# Side-chain choices in a minibinder against Rpo4

How can a small helical protein cover a surface where greasy side chains lie among lysines, arginines and glutamates? Nonpolar groups gain from being buried, while their charged neighbors need water or a polar partner. That is the problem posed by this largely helical site on DNA-directed RNA polymerase subunit Rpo4, from Candidatus Woesearchaeota.

Target sequence: MVKPEIIQDTPISMAELKEEINKIKKKEGKLNFRAEKTEEYLNQFTILSSKKEQELKEKLEKLKIPRLKEEHIIKIVDLVPGSAEEVKGILQGYTVTVTNENFKKIAECVKKYQE

Starting minibinder, 63 residues: NKDDLMIYSAFASHLELAESLKSMYDHTGDKSKKILRRHKRTKKMIDIVKMFVQKWAEELAKQ

Co-folded model of the target and the binder:
């Protein structure tokens, strides 16, 4: 198992990023241009609330799918893929070996949050 | 600064995975209304984020 030295910044979810942007805005009263554009994107394209994201994250963790790590789960909750094909498309960029059956389990879990 | 780096890193990672998902939508035979809507949304997400990441890379190169 890889030690902490190799564990870099874990990618944050888009919902978490939205919260961080809000904190910056409240503390400083304004956002720079790049943060403003980020806020615009997040307001338009964030799918799940932070509460629903945490619920989904916990449910995915409880599936105990081998080799599925937190970084993968974060991207699943960001994009909310409701089919095994969509899940596979998201995860194919990682070096992860997940079975087609487990892609289906992930998709069924996520599907409940799509609508 | 560190907030800018956090934002850039999050979007670069997000863009990479959105493009992987778009590739799946590009090749799927599923023509259901739900999949077509998600395909269109994903393309919009990529267009915005790609421009964002590109501009950030250009600004960083000036420093």

All structures and binding changes described here are computational predictions, not laboratory observations. Mutations are always in the binder, and each mutant is made from and compared with the current lead, the best design up to that point.

## F52L

Q: What happens when phenylalanine 52, in binder helix 2, becomes leucine?

A: F52L is expected to enhance affinity greatly. The starting design cannot be placed on the target with confidence, so there are no earlier contacts to compare. L52 rests against target K37, T38 and Y41, which suggests that a branched aliphatic side chain fits there more easily than a rigid ring. This mutant becomes the current lead.

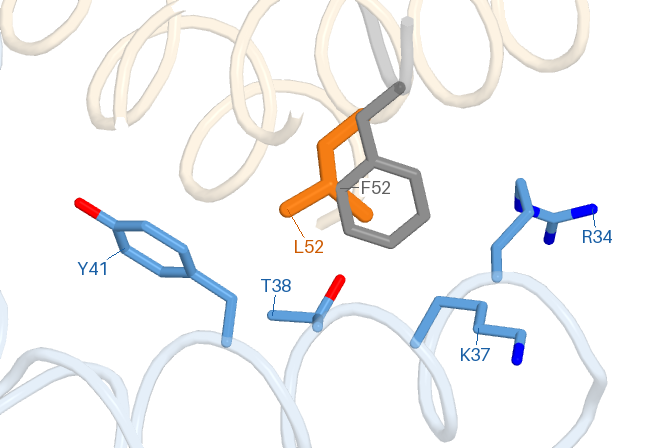
F52L with the old side chain in gray, the new one in orange, and target R34, K37, T38 and Y41 in blue. Here and below, any dashes link polar atoms that lie close in one sampled model; the description keeps to bonds found in a majority of the models.

## L21H

Q: How does histidine compare with leucine at position 21 of binder helix 1?

A: L21H is predicted to destabilize the complex severely. Leucine touches target E86 and I90, whereas histidine touches L79 and I90. Elsewhere, binder R38 loses its packing against target E86, and binder D3 meets target I24. A polar ring is probably costly to bury beside aliphatic side chains. The current lead keeps L21.

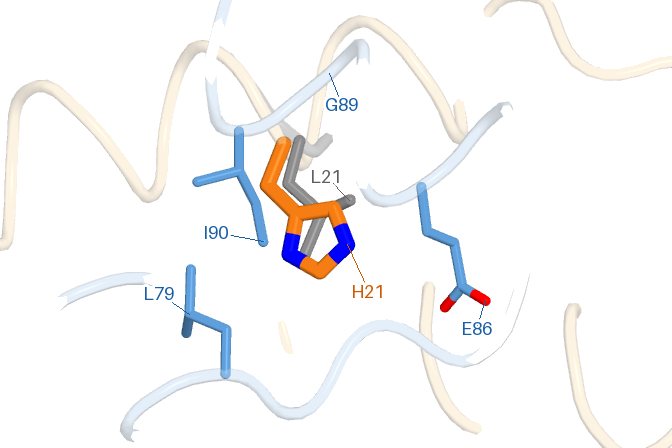
L21H beside target L79, E86, G89 and I90.

## L17A

Q: What follows from shortening leucine 17, in binder helix 1, to alanine?

A: L17A is expected to enhance affinity by a wide margin. The leucine reaches target K75, I90 and Y94, while alanine retains only K75, and binder A10 now meets target I12. The larger residue may have crowded the interface and kept the helix from settling. L17A joins F52L in the current lead.

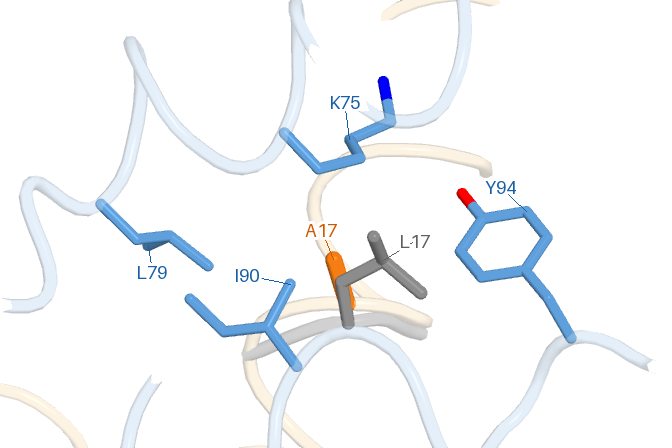
L17A with target K75, L79, I90 and Y94.

## M6V and L52E

Q: What is the effect of pairing M6V in helix 1 with L52E in helix 2?

A: Together they are expected to reduce affinity. Binder M6 lies against target I12 and E20, but valine only grazes Q8 and I12. Binder E52 trades leucine's packing with target K37, T38 and Y41 for a salt bridge to target R34. Meanwhile, binder E59 loses its own bridge and packing with that arginine, and binder F11 leaves target L42.

The new bridge thus appears merely to replace an old one while nonpolar contact is lost, though neither mutation can be blamed alone. Both are dropped.

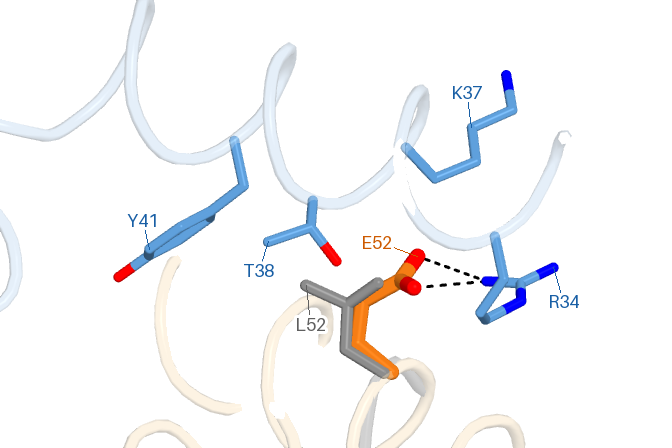
L52E among target R34, K37, T38 and Y41.

## L21Y

Q: How does the binder respond to tyrosine at position 21 of helix 1?

A: L21Y is expected to reduce affinity sharply. In the current lead, leucine contacts target L79, E86 and I90. Tyrosine keeps these, adds target P81 and hydrogen-bonds to E86. However, binder I35 loses contact with target E86, and binder D30 moves away from target E85. The bulky ring may disturb the neighboring fit at a cost that its added contacts cannot repay. L21 stays.

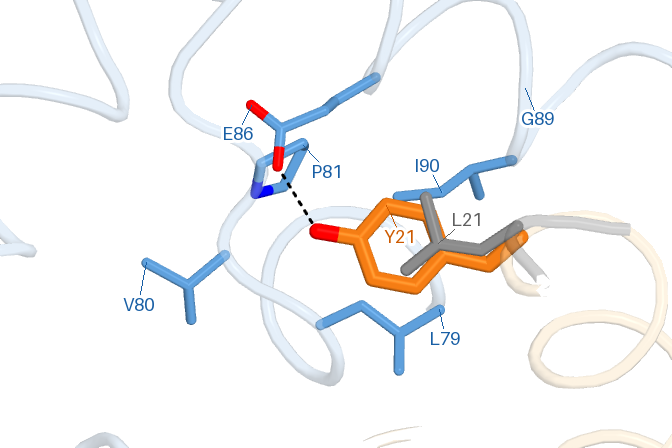
L21Y near target L79, P81, E86 and I90.

## D3V and D30H

Q: What comes of replacing two aspartates, with D3V in helix 1 and D30H in the loop?

A: The pair is expected to leave affinity about the same. Valine sits against target I24, which binder D3 only brushes. H30 removes a negative charge near target E85 but finds no lasting partner. Binder L5 gains contact with target I7, while binder T28 loses its hydrogen bond to target E85. Gains and losses may cancel, and neither mutation is kept.

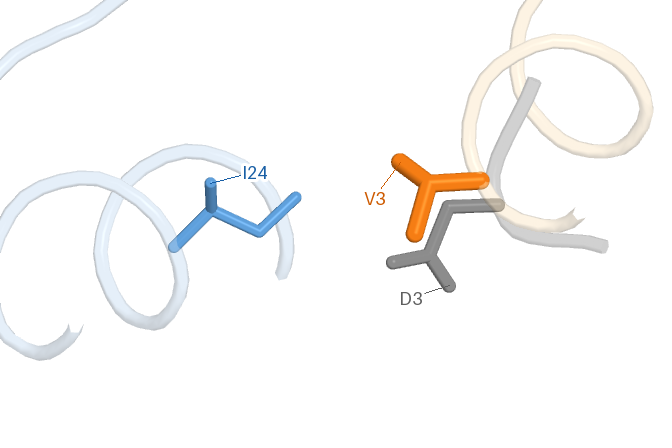
D3V next to target I24.

## A18L and K55M

Q: How does the design fare with A18L in helix 1 and K55M in helix 2?

A: This combination is predicted to stabilize the complex. Binder A18 hardly reaches target L79, whereas leucine packs against it. Binder K55 lies along target R34, and methionine keeps that contact while adding target F33. Binder A10 loses touch with target I12.

Leucine plausibly fills spare room, and methionine offers a long chain without putting a positive charge beside arginine. Their contributions cannot be separated, and both enter the current lead.

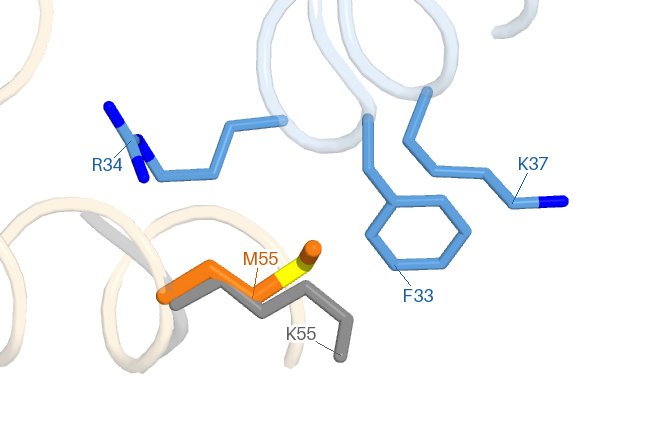
K55M alongside target F33, R34 and K37.

## L5I

Q: Does it matter whether position 5 of binder helix 1 is leucine or isoleucine?

A: L5I makes little difference to predicted affinity. Leucine has no consistent target partner here, while isoleucine meets target I6. That contact may be too peripheral to matter, and the current lead retains L5.

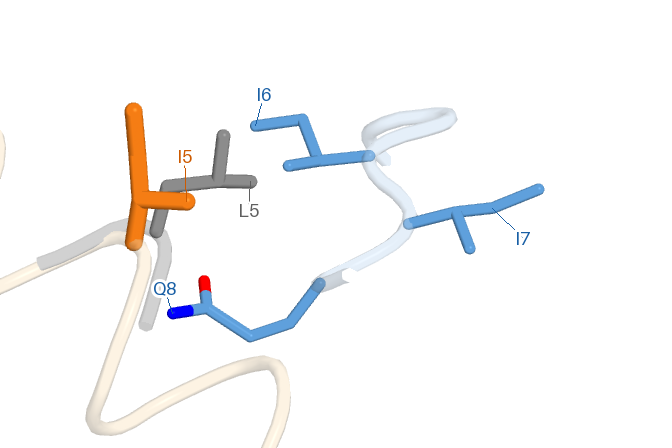
L5I with target I6, I7 and Q8.

## L21H with A17, L18 and M55

Q: What does L21H do now that nearby positions in helix 1 have changed?

A: It is predicted to destabilize the complex. Histidine touches the same target residues as leucine: L79, E86 and I90. Elsewhere, binder I7 separates from target L17, and binder S20 loses its hydrogen bond to the backbone of target G89. With the immediate neighbors unchanged, the ring's polarity or shape is a likely cause. The mutation is set aside.

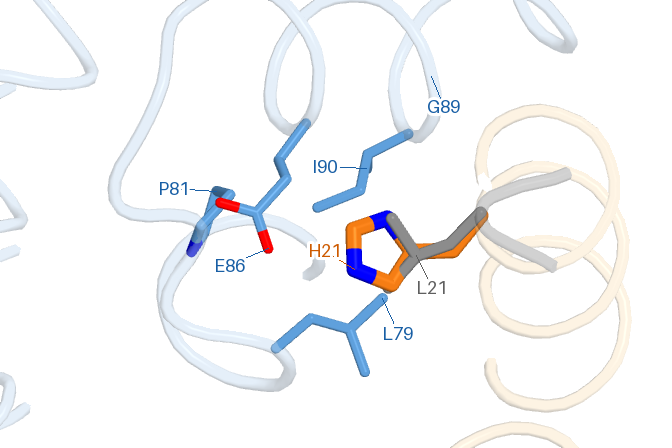
L21H among target L79, P81, E86, G89 and I90.

## L21K

Q: And if the same helix 1 position carries lysine?

A: L21K is expected to reduce affinity. Lysine keeps leucine's contacts with target L79 and I90 but loses E86, forming no salt bridge despite the opposite charge. Binder S20 exchanges its hydrogen bond to target G89 for packing against I90, binder K34 loses its hydrogen bond to target Q114, and binder D30 moves away from target E85. Partly burying an unpaired charge is probably unfavorable. Leucine remains.

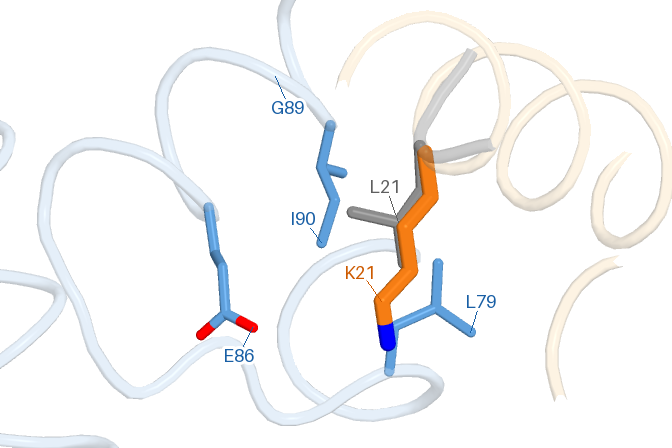
L21K beside target L79, E86, G89 and I90.

## L52W

Q: What happens with tryptophan at position 52 of binder helix 2?

A: L52W is predicted to destabilize the complex strongly. Tryptophan contacts target F33 and K37, giving up leucine's hold on T38 and Y41.

Helix 1 contacts change too. Binder I7 moves from target L17 to T38, binder F11 leaves target L42, and binder S20 loses its hydrogen bond to target G89. Binder D4 gains a salt bridge with target R34, but binder D3 approaches the similarly charged target E28. The indole seems too large for the space leucine occupies, and the current lead stands.

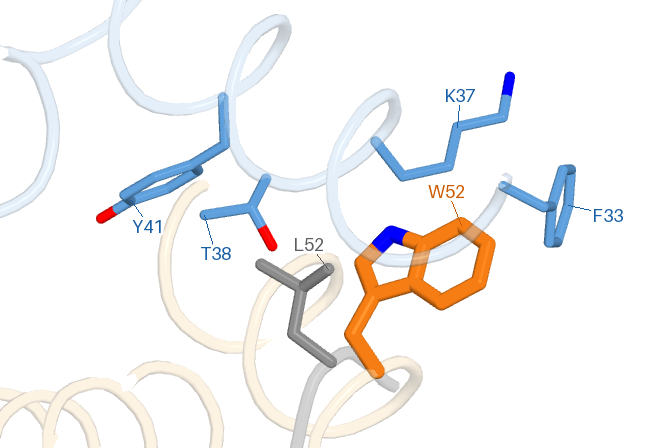
L52W with target F33, K37, T38 and Y41.

## V49I

Q: What does one extra carbon do at position 49 of binder helix 2?

A: V49I is expected to reduce affinity. Valine and isoleucine both lean on target Y41, and binder A10 regains target I12. These contacts do not explain the result. V49 is retained.

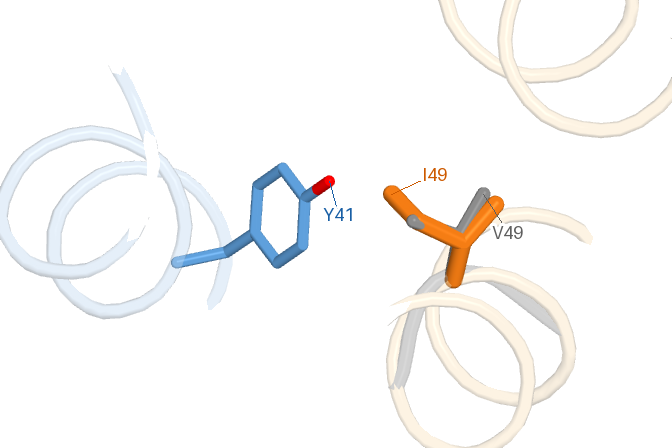
V49I next to target Y41.

## I48V

Q: What does one carbon fewer do at neighboring position 48?

A: With I48V, the predicted stability of the complex is essentially unchanged. Isoleucine spans target Y41 and F45, while valine reaches only Y41. Binder R41 picks up target I47, and binder I7 loses target L17. The contact from this position to F45 appears dispensable, but the current lead keeps I48.

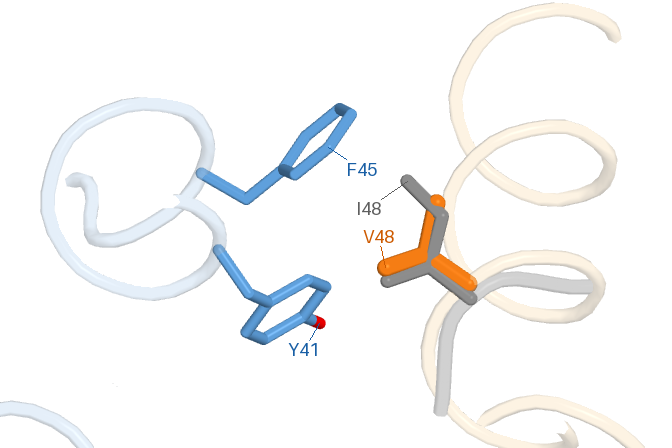
I48V beside target Y41 and F45.

## F11L

Q: How does leucine compare with phenylalanine at position 11 of binder helix 1?

A: F11L is expected to enhance affinity. Phenylalanine touches target M14, L17, T38, Y41 and L42. Leucine keeps only target L17 and T38, while binder A10 comes back against target I12. A smaller side chain may let the helix seat more comfortably, so touching more neighbors need not mean fitting better. F11L is carried forward.

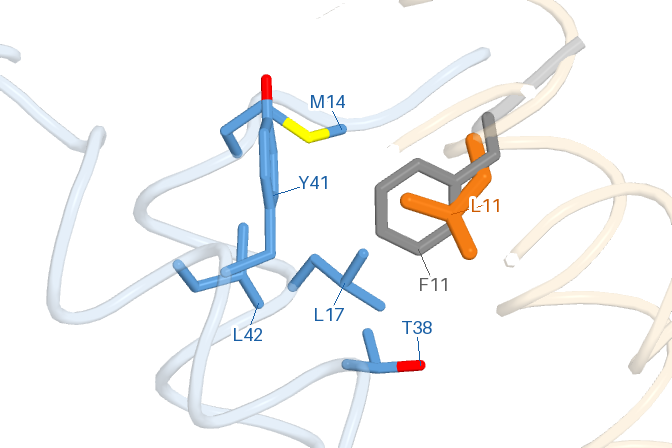
F11L among target M14, L17, T38, Y41 and L42.

## I48V with L11

Q: How does I48V, in helix 2, behave once the current lead carries F11L?

A: Affinity is again expected to stay about level. Valine holds target Y41 and gives up isoleucine's contact with F45, this time with no changes elsewhere. That supports the inference that the longer reach adds little. The mutation is not adopted.

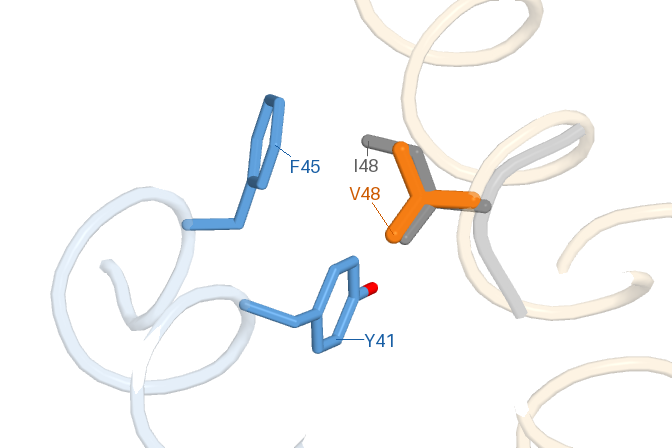
I48V with target Y41 and F45.

## L52A and E59D

Q: What results from shortening two helix 2 side chains, through L52A and E59D?

A: The double mutant is predicted to destabilize the complex. Where leucine nestles against target K37, T38 and Y41, alanine only skims T38. Binder D59 preserves glutamate's packing and salt bridge with target R34, and binder M55 adds target K37. Empty space at position 52 is the likelier cause, although the pairing leaves this unproven. Neither mutation is kept.

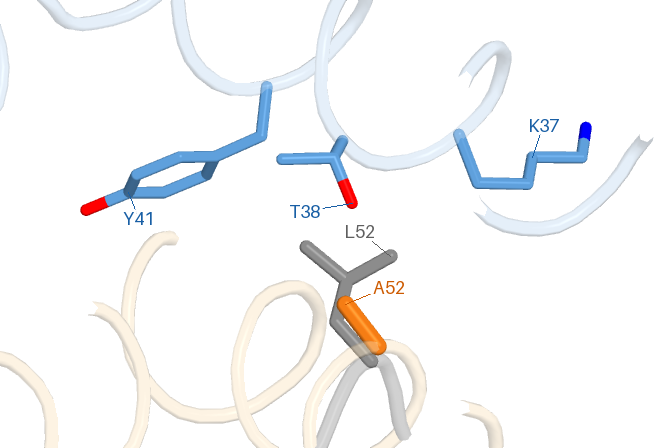
L52A near target K37, T38 and Y41.

## D30N

Q: What is the effect of turning aspartate 30, in the binder loop, into asparagine?

A: D30N is predicted neither to stabilize nor to destabilize the complex appreciably. Aspartate sits near the negative charge of target E85, and neutral asparagine makes only glancing contact with it. Water may already screen the repulsion. D30 stays in the current lead.

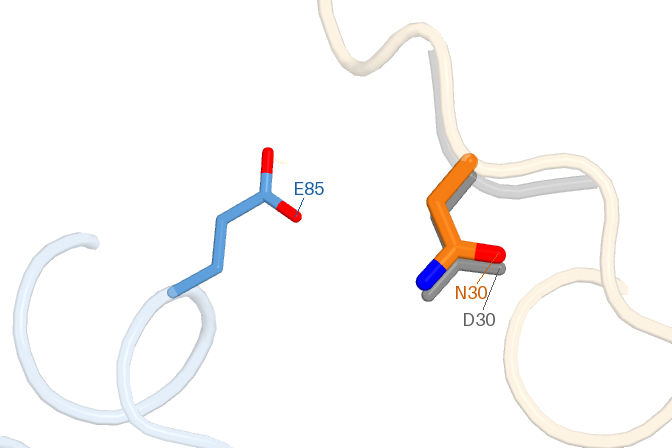
D30N beside target E85.

## E59Q

Q: What if glutamate 59, in binder helix 2, becomes glutamine?

A: Expected affinity is much the same with E59Q. Both side chains lie against target R34, and a hydrogen bond replaces the salt bridge. A neutral polar partner apparently serves about as well as a charged one. The current lead is unchanged.

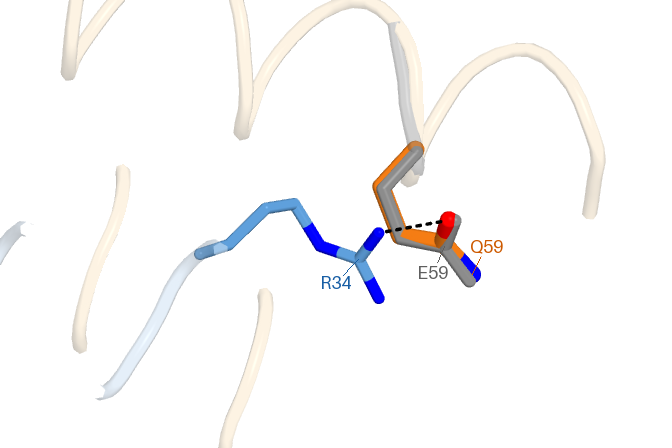
E59Q next to target R34.

## The resulting design

The best design overall carries F11L, L17A, A18L, F52L and K55M. Together these mutations are expected to enhance affinity greatly over the start, and the interface is modelled with confidence.

Final sequence: NKDDLMIYSALASHLEALESLKSMYDHTGDKSKKILRRHKRTKKMIDIVKMLVQMWAEELAKQ

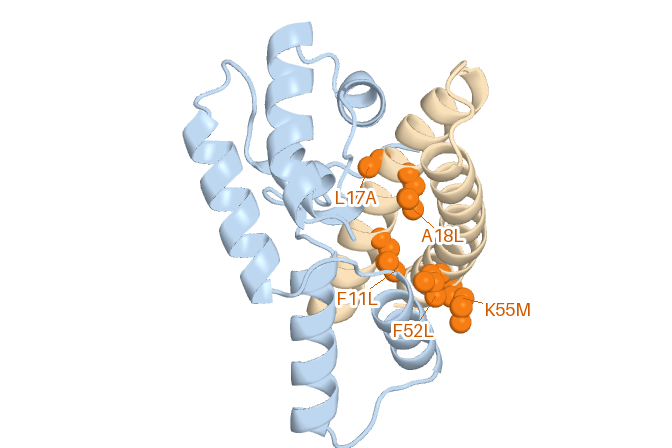
The whole final complex, with the target in pale blue, the binder in pale orange and the side chains that differ from the start as orange spheres.

## What this target wants from a binder

The predictions favor nonpolar side chains sized to their surroundings. The clearest preferences are for leucine at binder position 52, against target K37, T38 and Y41, and at position 21, against target L79, E86 and I90. They also favor leucine over phenylalanine at 11, alanine over leucine at 17, and valine over isoleucine at 49. Binder L18 and M55 are favored as a pair, covering target L79, F33 and R34.

Polar contacts accompany this packing in the model, although most go untested. Binder H14 and W56 hydrogen-bond to target Y41 and T38, respectively, and binder Y25 and R38 engage target E86. Facing target R34, binder position 59 accepts glutamate or glutamine, and positions 5, 30 and 48 also tolerate conservative changes.

The predictions argue against large rings at binder position 52 and against histidine, tyrosine or lysine at 21. Alanine and glutamate at 52 are suspect too, though each appears only in a double mutant. On this surface, a comfortable aliphatic fit is expected to matter more than an extra contact or charge pair.